# Fitting a helical minibinder to a Bordetella SCO family protein

How can a binder grip a surface that mixes greasy and charged chemistry? This site on a Bordetella SCO family protein offers aromatic rings and small aliphatic groups alongside glutamates, a lysine and a polar loop. Side chains must cover the nonpolar parts without stranding polar groups away from water.

Target sequence: MNGTDGQAHTLADFKGKVVMVFFGFTQCPDVCPTALTRAVEVKQKLGERGKNLQVLFVTVDPERDTPEVLSAYVTAFDPSFIGLYGSPDQTRATAKEYKVYYSKIPTGSSYTMDHTALSYVYDAEGKLRVALRHNQPIDDFVNDIGAIMDLHG

Starting binder, 93 residues: HHRREEREDEEEIKELIKWLMKQIKKLIKKLKKALKNSNPEERIRYEIMLKILKRLEDIVKKMKKSKGGNKKKNKEILRVLIVIVIQMFQTLI

The two are predicted to dock like this:
């Protein structure tokens, strides 16, 4: 998948950091901005350790989430956030690998997306440790991510 | 023909920027009022929303000052920023 930072990425690129991955799209009215705002809140509550949390936003709507649009979107929340994008086929392959569902839902002359609303947290070795719902208490995120960071010191 | 389309797009972008700046400032005012009576958890959330809004304000200000940029791309970016702003209004209501 291509990154809004100008580089292609795999999870291996982020070894040494705890990584939180969220699948969404920029025209999502509620869930996606909520998830990203909560990610900012988690980073702040972790204090200096929050610098070791990398947030990745993978678009499931690459046809509308062009690189420039996706970049403006994720960096509005935090300048360290990276948007990941690819062709529709690359997006389907990535979603299948992560067992993430999405589909287009018509809204008259346009569409919205239905998608799995989980934040996937990988440890500093790239192992999936937890999947958190966007509407869980913020302390669940902070406690779980903090514990994962404690594994490596 | 192309020049007329560029002028119309430029004027639409100016109006979108003007409208969006007004909404951002309105939200900032609402959040500052909400902070006065907030509990510690709400305070953290509202402070983060203010930080995001100030980034949005900076992005929009840079677009206003930019000349001869990609107008179609700027219009698409503005639409995405509007989604964020509308979601924040709904959160505070």
């Amino acid at each position: 998948m291509n990154g809004t930072d100008g580089q292609a990425h795999t999870l291996a690129d982020f070894k040494g950091k705890v990584v939180m991955v969220f699948f969404g799209f920029t025209q999502c009215p509620d869930v996606c901005p909520t998830a990203l705002t909560r990610a900012v809140e988690v980073k702040q509550k972790l204090g200096e350790r929050g610098k070791n949390l990398q947030v990745l936003f993978v678009t499931v709507d690459p046809e509308r989430d062009t690189p420039e649009v996706l970049s403006a979107y994720v960096t509005a929340f935090d300048p360290s956030f990276i948007g990941l994008y690819g062709s529709p086929d690359q997006t389907r392959a990535t979603a299948k690998e992560y067992k993430v569902y999405y589909s287009k839902i018509p809204t008259g002359s346009s569409y919205t997306m239905d998608h799995t609303a989980l934040s996937y947290v990988y440890d500093a070795e790239g192992k999936l440790r937890v999947a958190l719902r966007h509407n869980q208490p913020i302390d669940d995120f902070v406690n779980d991510i903090g514990a994962i960071m404690d594994l490596h010191g | 023909h192309h020049r007329r389309e560029e002028r119309e797009d430029e004027e639409e972008i100016k109006e979108l920027i003007k409208w969006l700046m007004k909404q951002i400032k309105k939200l900032i005012k609402k959040l500052k009022k909400a902070l006065k009576n907030s509990n510690p958890e709400e305070r953290i959330r509202y402070e983060i929303m203010l930080k995001i809004l100030k980034r949005l304000e900076d992005i929009v200000k840079k677009m206003k000052k930019s000349k001869g940029g990609n107008k179609k791309k700027n219009k698409e970016i503005l639409r995405v920023l509007i989604v964020i702003v509308i979601q924040m209004f709904q959160t505070l209501i």

All structures and binding effects here come from computation, not experiment. Each step makes substitutions in the parent, the best binder so far, whose second and third helices face the target.

## Step 1: E41F + I48T + I52Y + Q90Y

Binder Ile48 touches target Val40, Glu41 and Gln44, and Ile52 touches Thr37 and Phe77. Binder Glu41 and Gln90 have no lasting contacts. With these substitutions, how would the binder fare?

Result: Likely far worse than the parent, which stays. No reliable pose emerges. A polar group at 48 or a bulky ring at 52 may disrupt packing.

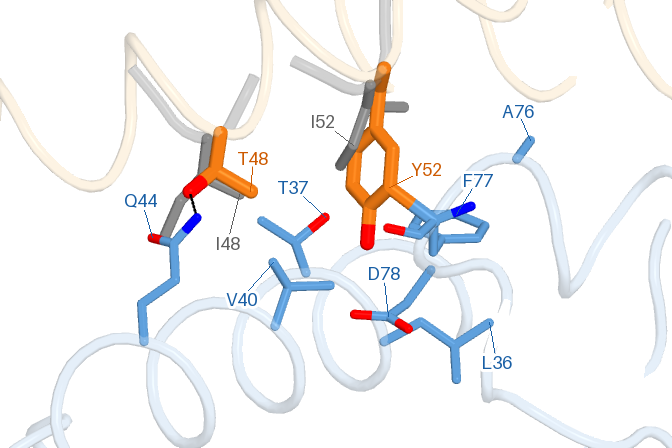
I48T and I52Y near target Thr37, Val40 and Phe77, with old side chains gray, new ones orange and target residues blue. Each close-up shows one of several predicted models, with close polar atoms joined by dashes; some don't hold up in repeat predictions, and the text doesn't count them.

## Step 2: E41D + I52A + R55I + Q87N

Binder Glu41 is free, Ile52 meets target Thr37 and Phe77, Arg55 meets Ala76 and Pro79, and Gln87 meets Pro33. How does this variant bind?

Result: About as the parent does, by prediction, so the parent stays. The pose changes: Ala52 keeps only target Thr37, Ile55 moves to Thr37, Val40 and Glu41, and Asn87 finds Pro29. New contacts may offset lost ones.

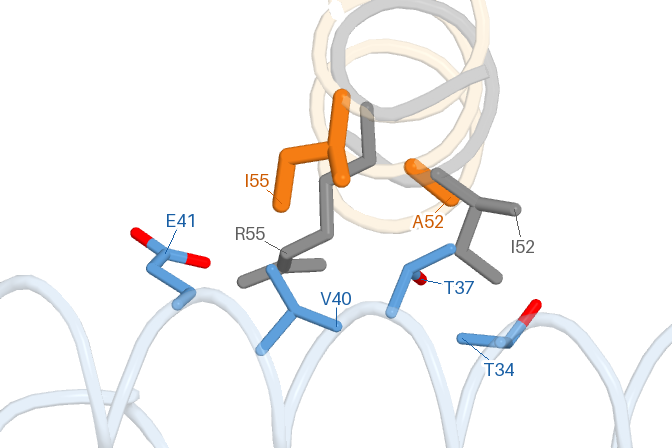
R55I and I52A near target Thr37, Val40 and Glu41, with the old binder laid onto the new pose.

## Step 3: E76A + V83T

Binder Glu76 grazes target Thr66 and Val69, while Val83 brushes Thr26, Gln27 and Cys28. Do these substitutions compromise binding?

Result: No, predicted binding is about unchanged, and the parent stays. Thr83 gains target Pro29 and Ala76 skims Val69, while some helix 2 packing lapses. Neither old side chain seems essential.

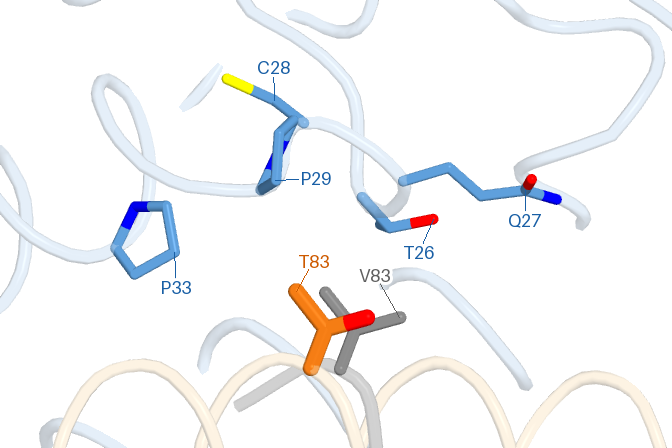
V83T beside target Thr26, Gln27, Cys28 and Pro29.

## Step 4: E47K + I59V + E76R + I77L

Binder Glu47 grazes target Gln44, and Glu76 grazes Thr66 and Val69. Ile59 rests on target Ala76, and Ile77 on Glu68, Val69 and Ala72. How would this variant fare?

Result: Likely far worse, and it is dropped. Without a trustworthy pose, the effects of two charge reversals and two reshaped hydrophobic side chains cannot be separated.

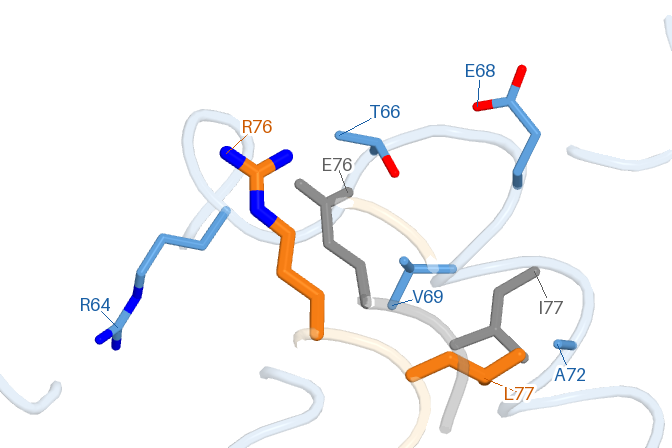
I77L and E76R near target Glu68, Val69 and Ala72.

## Step 5: I59L + E76V + V80T

Binder Ile59 touches target Ala76, Glu76 lightly meets Thr66 and Val69, and Val80 sits against Thr26, Val69 and Tyr73. How does binding compare?

Result: It is predicted to be weaker, so the parent stays. The pose is uncertain, but threonine may bring a hydroxyl into a largely nonpolar spot.

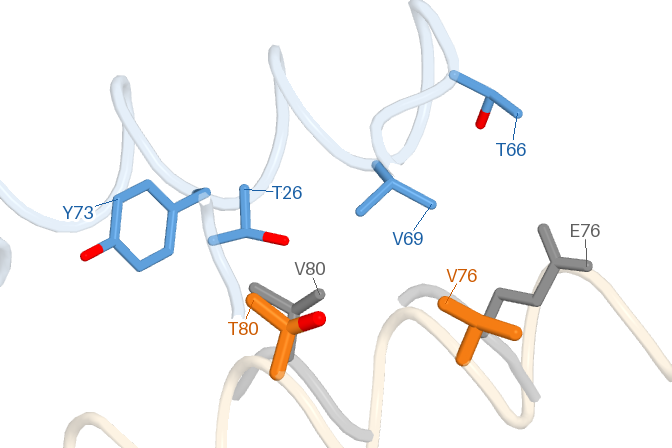
V80T and E76V near target Thr26, Val69 and Tyr73.

## Step 6: I44T + E47M

Binder Ile44 lies against target Glu41 and Lys45, and Glu47 brushes Gln44. Does this pair compromise binding?

Result: No, modelled binding stays about level, and the parent is retained. Thr44 keeps only target Glu41, and Met47 makes no lasting contact, suggesting a tolerant edge.

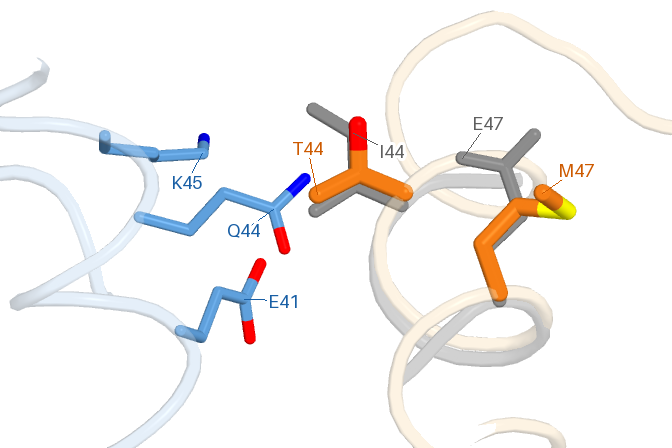
I44T and E47M near target Glu41, Gln44 and Lys45.

## Step 7: E41D + Q87W

Binder Glu41 has no regular partner, and Gln87 touches target Pro33. Carrying both substitutions, how would the binder fare?

Result: Likely far better, making this the new parent. Trp87 covers target Asp30, Pro33, Thr34 and Thr37 and hydrogen-bonds to Thr34, plausibly because indole combines a broad face with an NH donor. Binder Asp41 forms a salt bridge with target Lys45, and Arg55 bonds to the Ala76 backbone, though some helix 2 packing is lost. Either substitution may contribute.

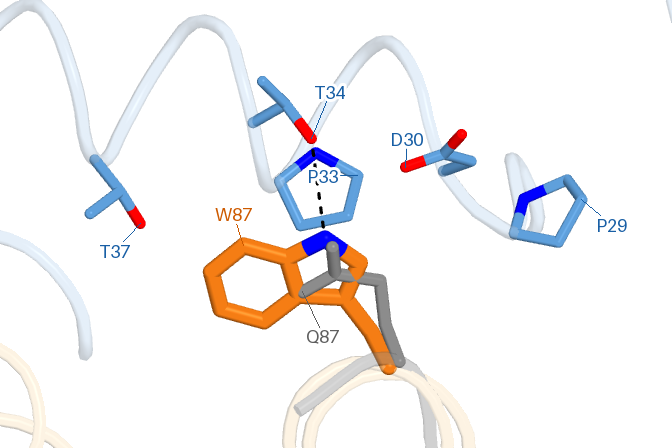
Q87W beside target Asp30, Pro33, Thr34 and Thr37.

## Step 8: D41I + Q90M

Binder Asp41 pairs with target Lys45, and Gln90 grazes Pro29. How does this variant bind?

Result: More weakly, in the model, so it is set aside. Neither new residue holds a contact, and binder Ile44 also loses target Lys45. The missing salt bridge is a likely cause.

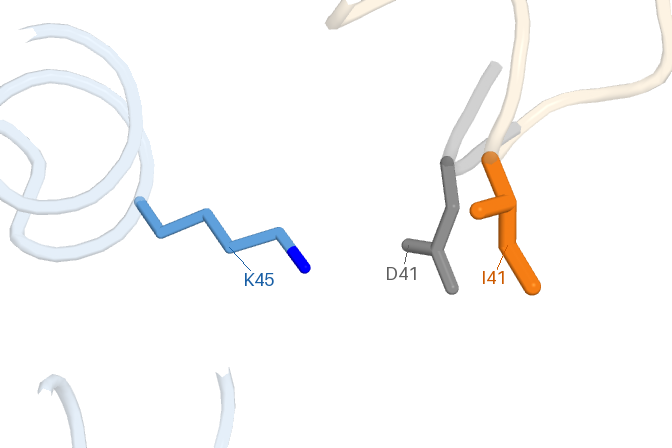
D41I near target Lys45.

## Step 9: I59Q + E76A + V80A

Binder Ile59 now just brushes target Ala72, Glu76 skims Val69, and Val80 touches Thr26 and Tyr73. Do these substitutions compromise binding?

Result: They are predicted to strengthen it, and all carry forward. Gln59 lies against target Ala72 and hydrogen-bonds to its backbone, while both new alanines touch only lightly. Binder Leu56 gains target Ala76 and Ile77 gains Glu68, although Arg55 loses its bond to Ala76. Smaller side chains may let the helices settle better.

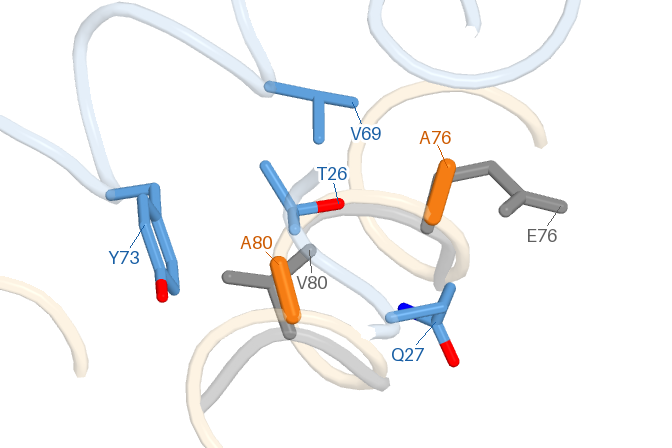
V80A and E76A near target Thr26, Val69 and Tyr73.

## Step 10: R55Q + I77L + I84L

Binder Arg55 touches target Ala76 and bonds to the Phe77 backbone. Ile77 meets target Glu68 and Val69, and Ile84 meets Tyr73 and Phe77. How would this variant fare?

Result: Likely far worse, so the parent stays. Gln55 loses the hydrogen bond, perhaps for lack of reach. Leu77 trades target Glu68 for Ala72, and Leu84 trades Tyr73 for Pro33, so leucine's different branching may also matter.

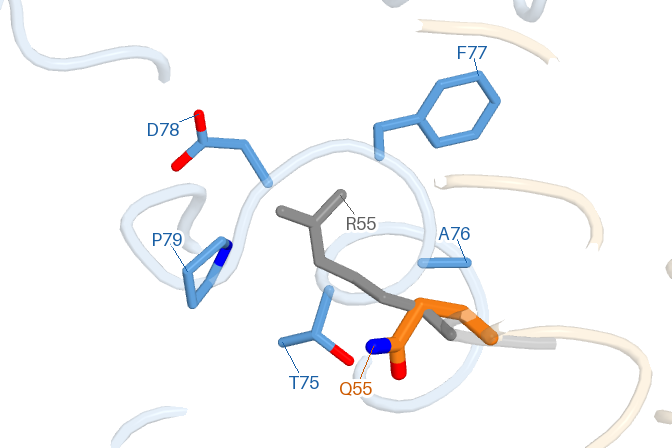
R55Q beside target Ala76, Phe77 and Pro79.

## Step 11: L56S + A80E

Binder Leu56 rests on target Ala76, while Ala80 lightly touches Thr26, Gln27, Val69 and Tyr73. How does binding compare?

Result: It is predicted to be far weaker, and the pair is dropped. No dependable pose is found. Glutamate may force a charge into a cramped spot, while serine removes nonpolar surface.

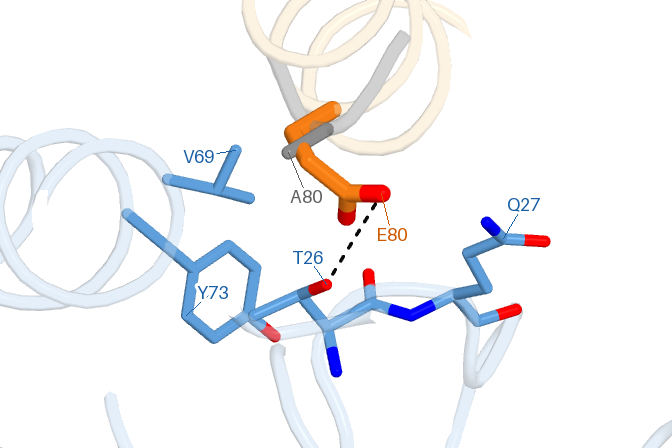
A80E near target Thr26, Gln27, Val69 and Tyr73.

## Step 12: D41Y + I44Y + V83N + W87V

Binder Asp41 pairs with target Lys45, Ile44 touches Glu41, Val83 touches Gln27, and Trp87 spans Asp30, Pro33, Thr34 and Thr37. Does this set compromise binding?

Result: Yes, predicted binding falls, and the parent stays. Tyr44 bonds to the backbone of target Glu41 and Lys45, and Asn83 to that of Thr26 and Cys28. These gains apparently cannot offset the lost salt bridge and Val87's failure to reach Thr34 and Thr37.

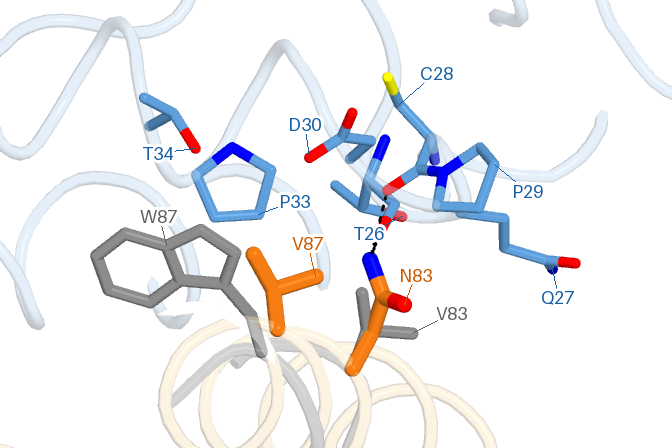
W87V and V83N near target Thr26, Cys28, Pro33 and Thr34.

## Step 13: I52R + Q59M + A76G + I84A

Binder Ile52 touches target Phe77, Gln59 bonds to Ala72, Ala76 grazes Val69, and Ile84 meets Tyr73 and Phe77. How would this variant fare?

Result: Likely far worse, and it is discarded. Ala84 loses both rings, Met59 loses the hydrogen bond, and Arg52 brings charge against target Ala76 and Phe77. Each could hurt, as could glycine's low helix propensity.

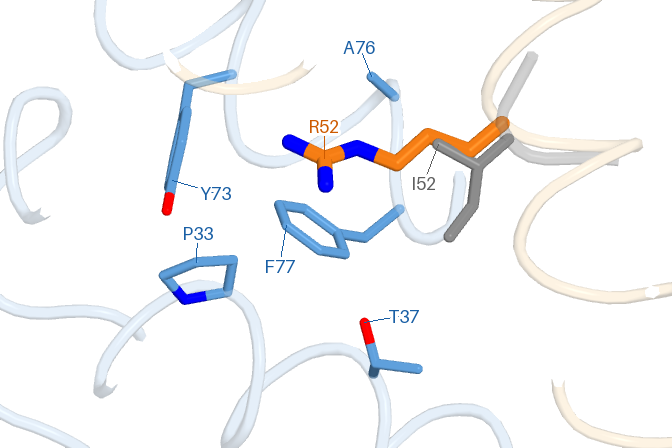
I52R near target Tyr73, Ala76 and Phe77.

## Step 14: I48V + L56Y + Q59R

Binder Ile48 touches target Val40 and Glu41, Leu56 touches Ala76, and Gln59 bonds to Ala72. How does this variant bind?

Result: Far more weakly, by prediction, so the parent stays. All keep their neighbours, but Arg59 lacks the backbone bond. That loss or tyrosine's bulk may outweigh new hydrogen bonds from binder Glu47 and Lys51 to target Gln44.

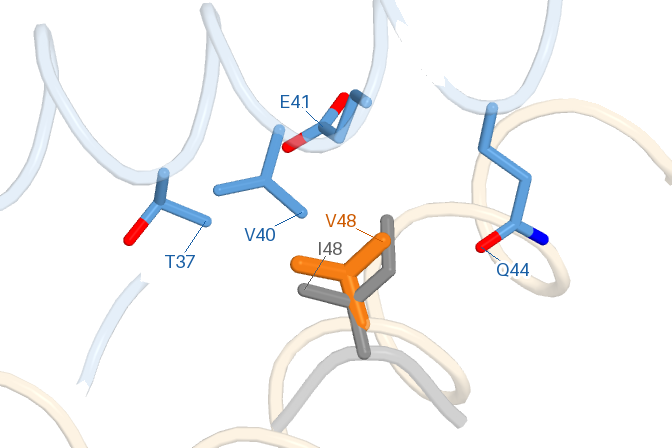
I48V beside target Val40, Glu41 and Gln44.

## Step 15: L56F + R79S

Binder Leu56 contacts target Ala76, and Arg79 brushes Gln27. Does this pair compromise binding?

Result: Yes, severely in the model, and it is dropped. Phe56 still meets target Ala76 and Ser79 gains a hydrogen bond to Gln27, so the contacts do not explain the decline. A ring at 56 may fit poorly, as step 14 also hints.

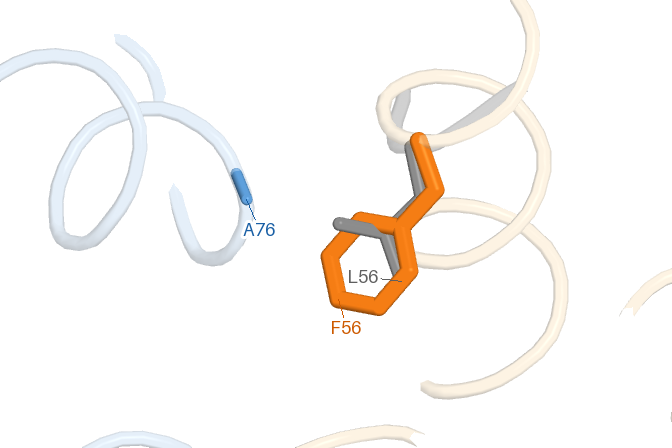
L56F beside target Ala76.

## Step 16: I44V + K73M + R79F + I84V

Binder Ile44 touches target Glu41, Lys73 touches Glu68, Arg79 grazes Gln27, and Ile84 meets Tyr73 and Phe77. How would this variant fare?

Result: Likely worse, leaving the parent in place. Val44 only skims target Glu41 and Gln44, while the others keep their partners. Shorter side chains may fill space less well, and Met73 removes a positive charge beside target Glu68.

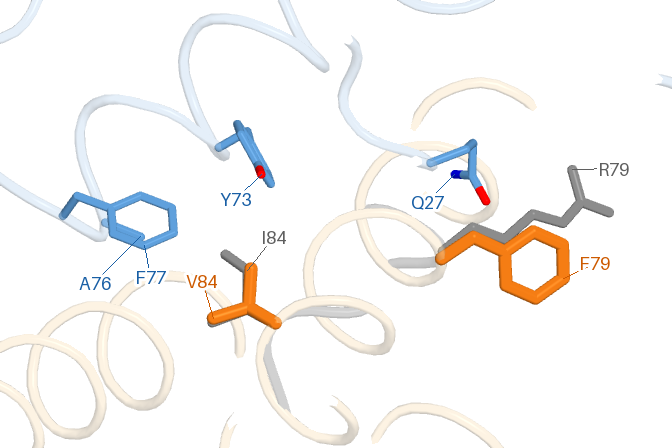
I84V and R79F near target Gln27, Tyr73 and Phe77.

## Step 17: P40G + I44M + L56I + I86Q

Binder Ile44 touches target Glu41 and Leu56 touches Ala76. Pro40, in a loop, and Ile86 have no lasting contacts. How does binding compare?

Result: It is predicted to be tighter, and all four are kept. Met44 stretches across target Glu41, Gln44 and Lys45, probably using their carbon stems. Ile56 only grazes target Ala76, Arg55 regains its backbone bond there, and Ile77 adds Ala72. These gains may outweigh binder Asp41 nearing the like-charged target Asp139. Gly40 and Gln86 could contribute indirectly.

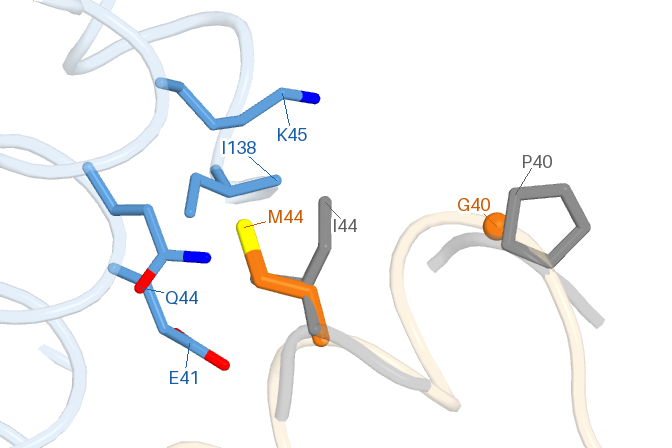
I44M and P40G near target Glu41, Gln44 and Lys45.

## What this target wants

The best design combines steps 7, 9 and 17. It is predicted to bind far better than the start, with a confidently modelled interface.

Final binder: HHRREEREDEEEIKELIKWLMKQIKKLIKKLKKALKNSNGDERMRYEIMLKILKRIEDQVKKMKKSKGGNKKKNKAILRALIVIVQWMFQTLI

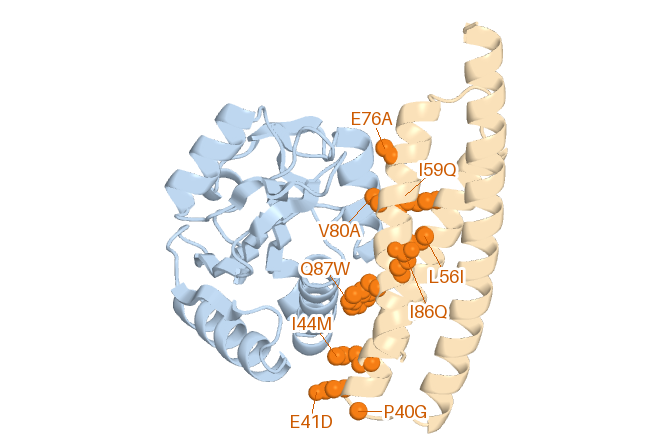
The whole final complex, with the target pale blue, the binder pale orange and side chains that differ from the start as orange spheres.

Because substitutions come in groups, single-position preferences remain inferences. The predictions favor a nonpolar core of binder isoleucines: 48 against target Val40, 52 against Phe77, 77 against Val69 and Ala72, and 84 against Tyr73 and Phe77. Around it, they favor binder Trp87 over target Pro33 and Thr34, Asp41 opposite Lys45, flexible Met44 along the neighbouring side chains, and Arg55 and Gln59 donating hydrogen bonds to the target backbone. Binder position 80 appears to suit a small nonpolar residue, and 56 an aliphatic one.

They disfavor rings or serine at 56, polar or charged groups at 80, large replacements at 52, reshaping the isoleucines at 48, 77 and 84, and giving up the salt bridge at 41 or the hydrogen bond at 59.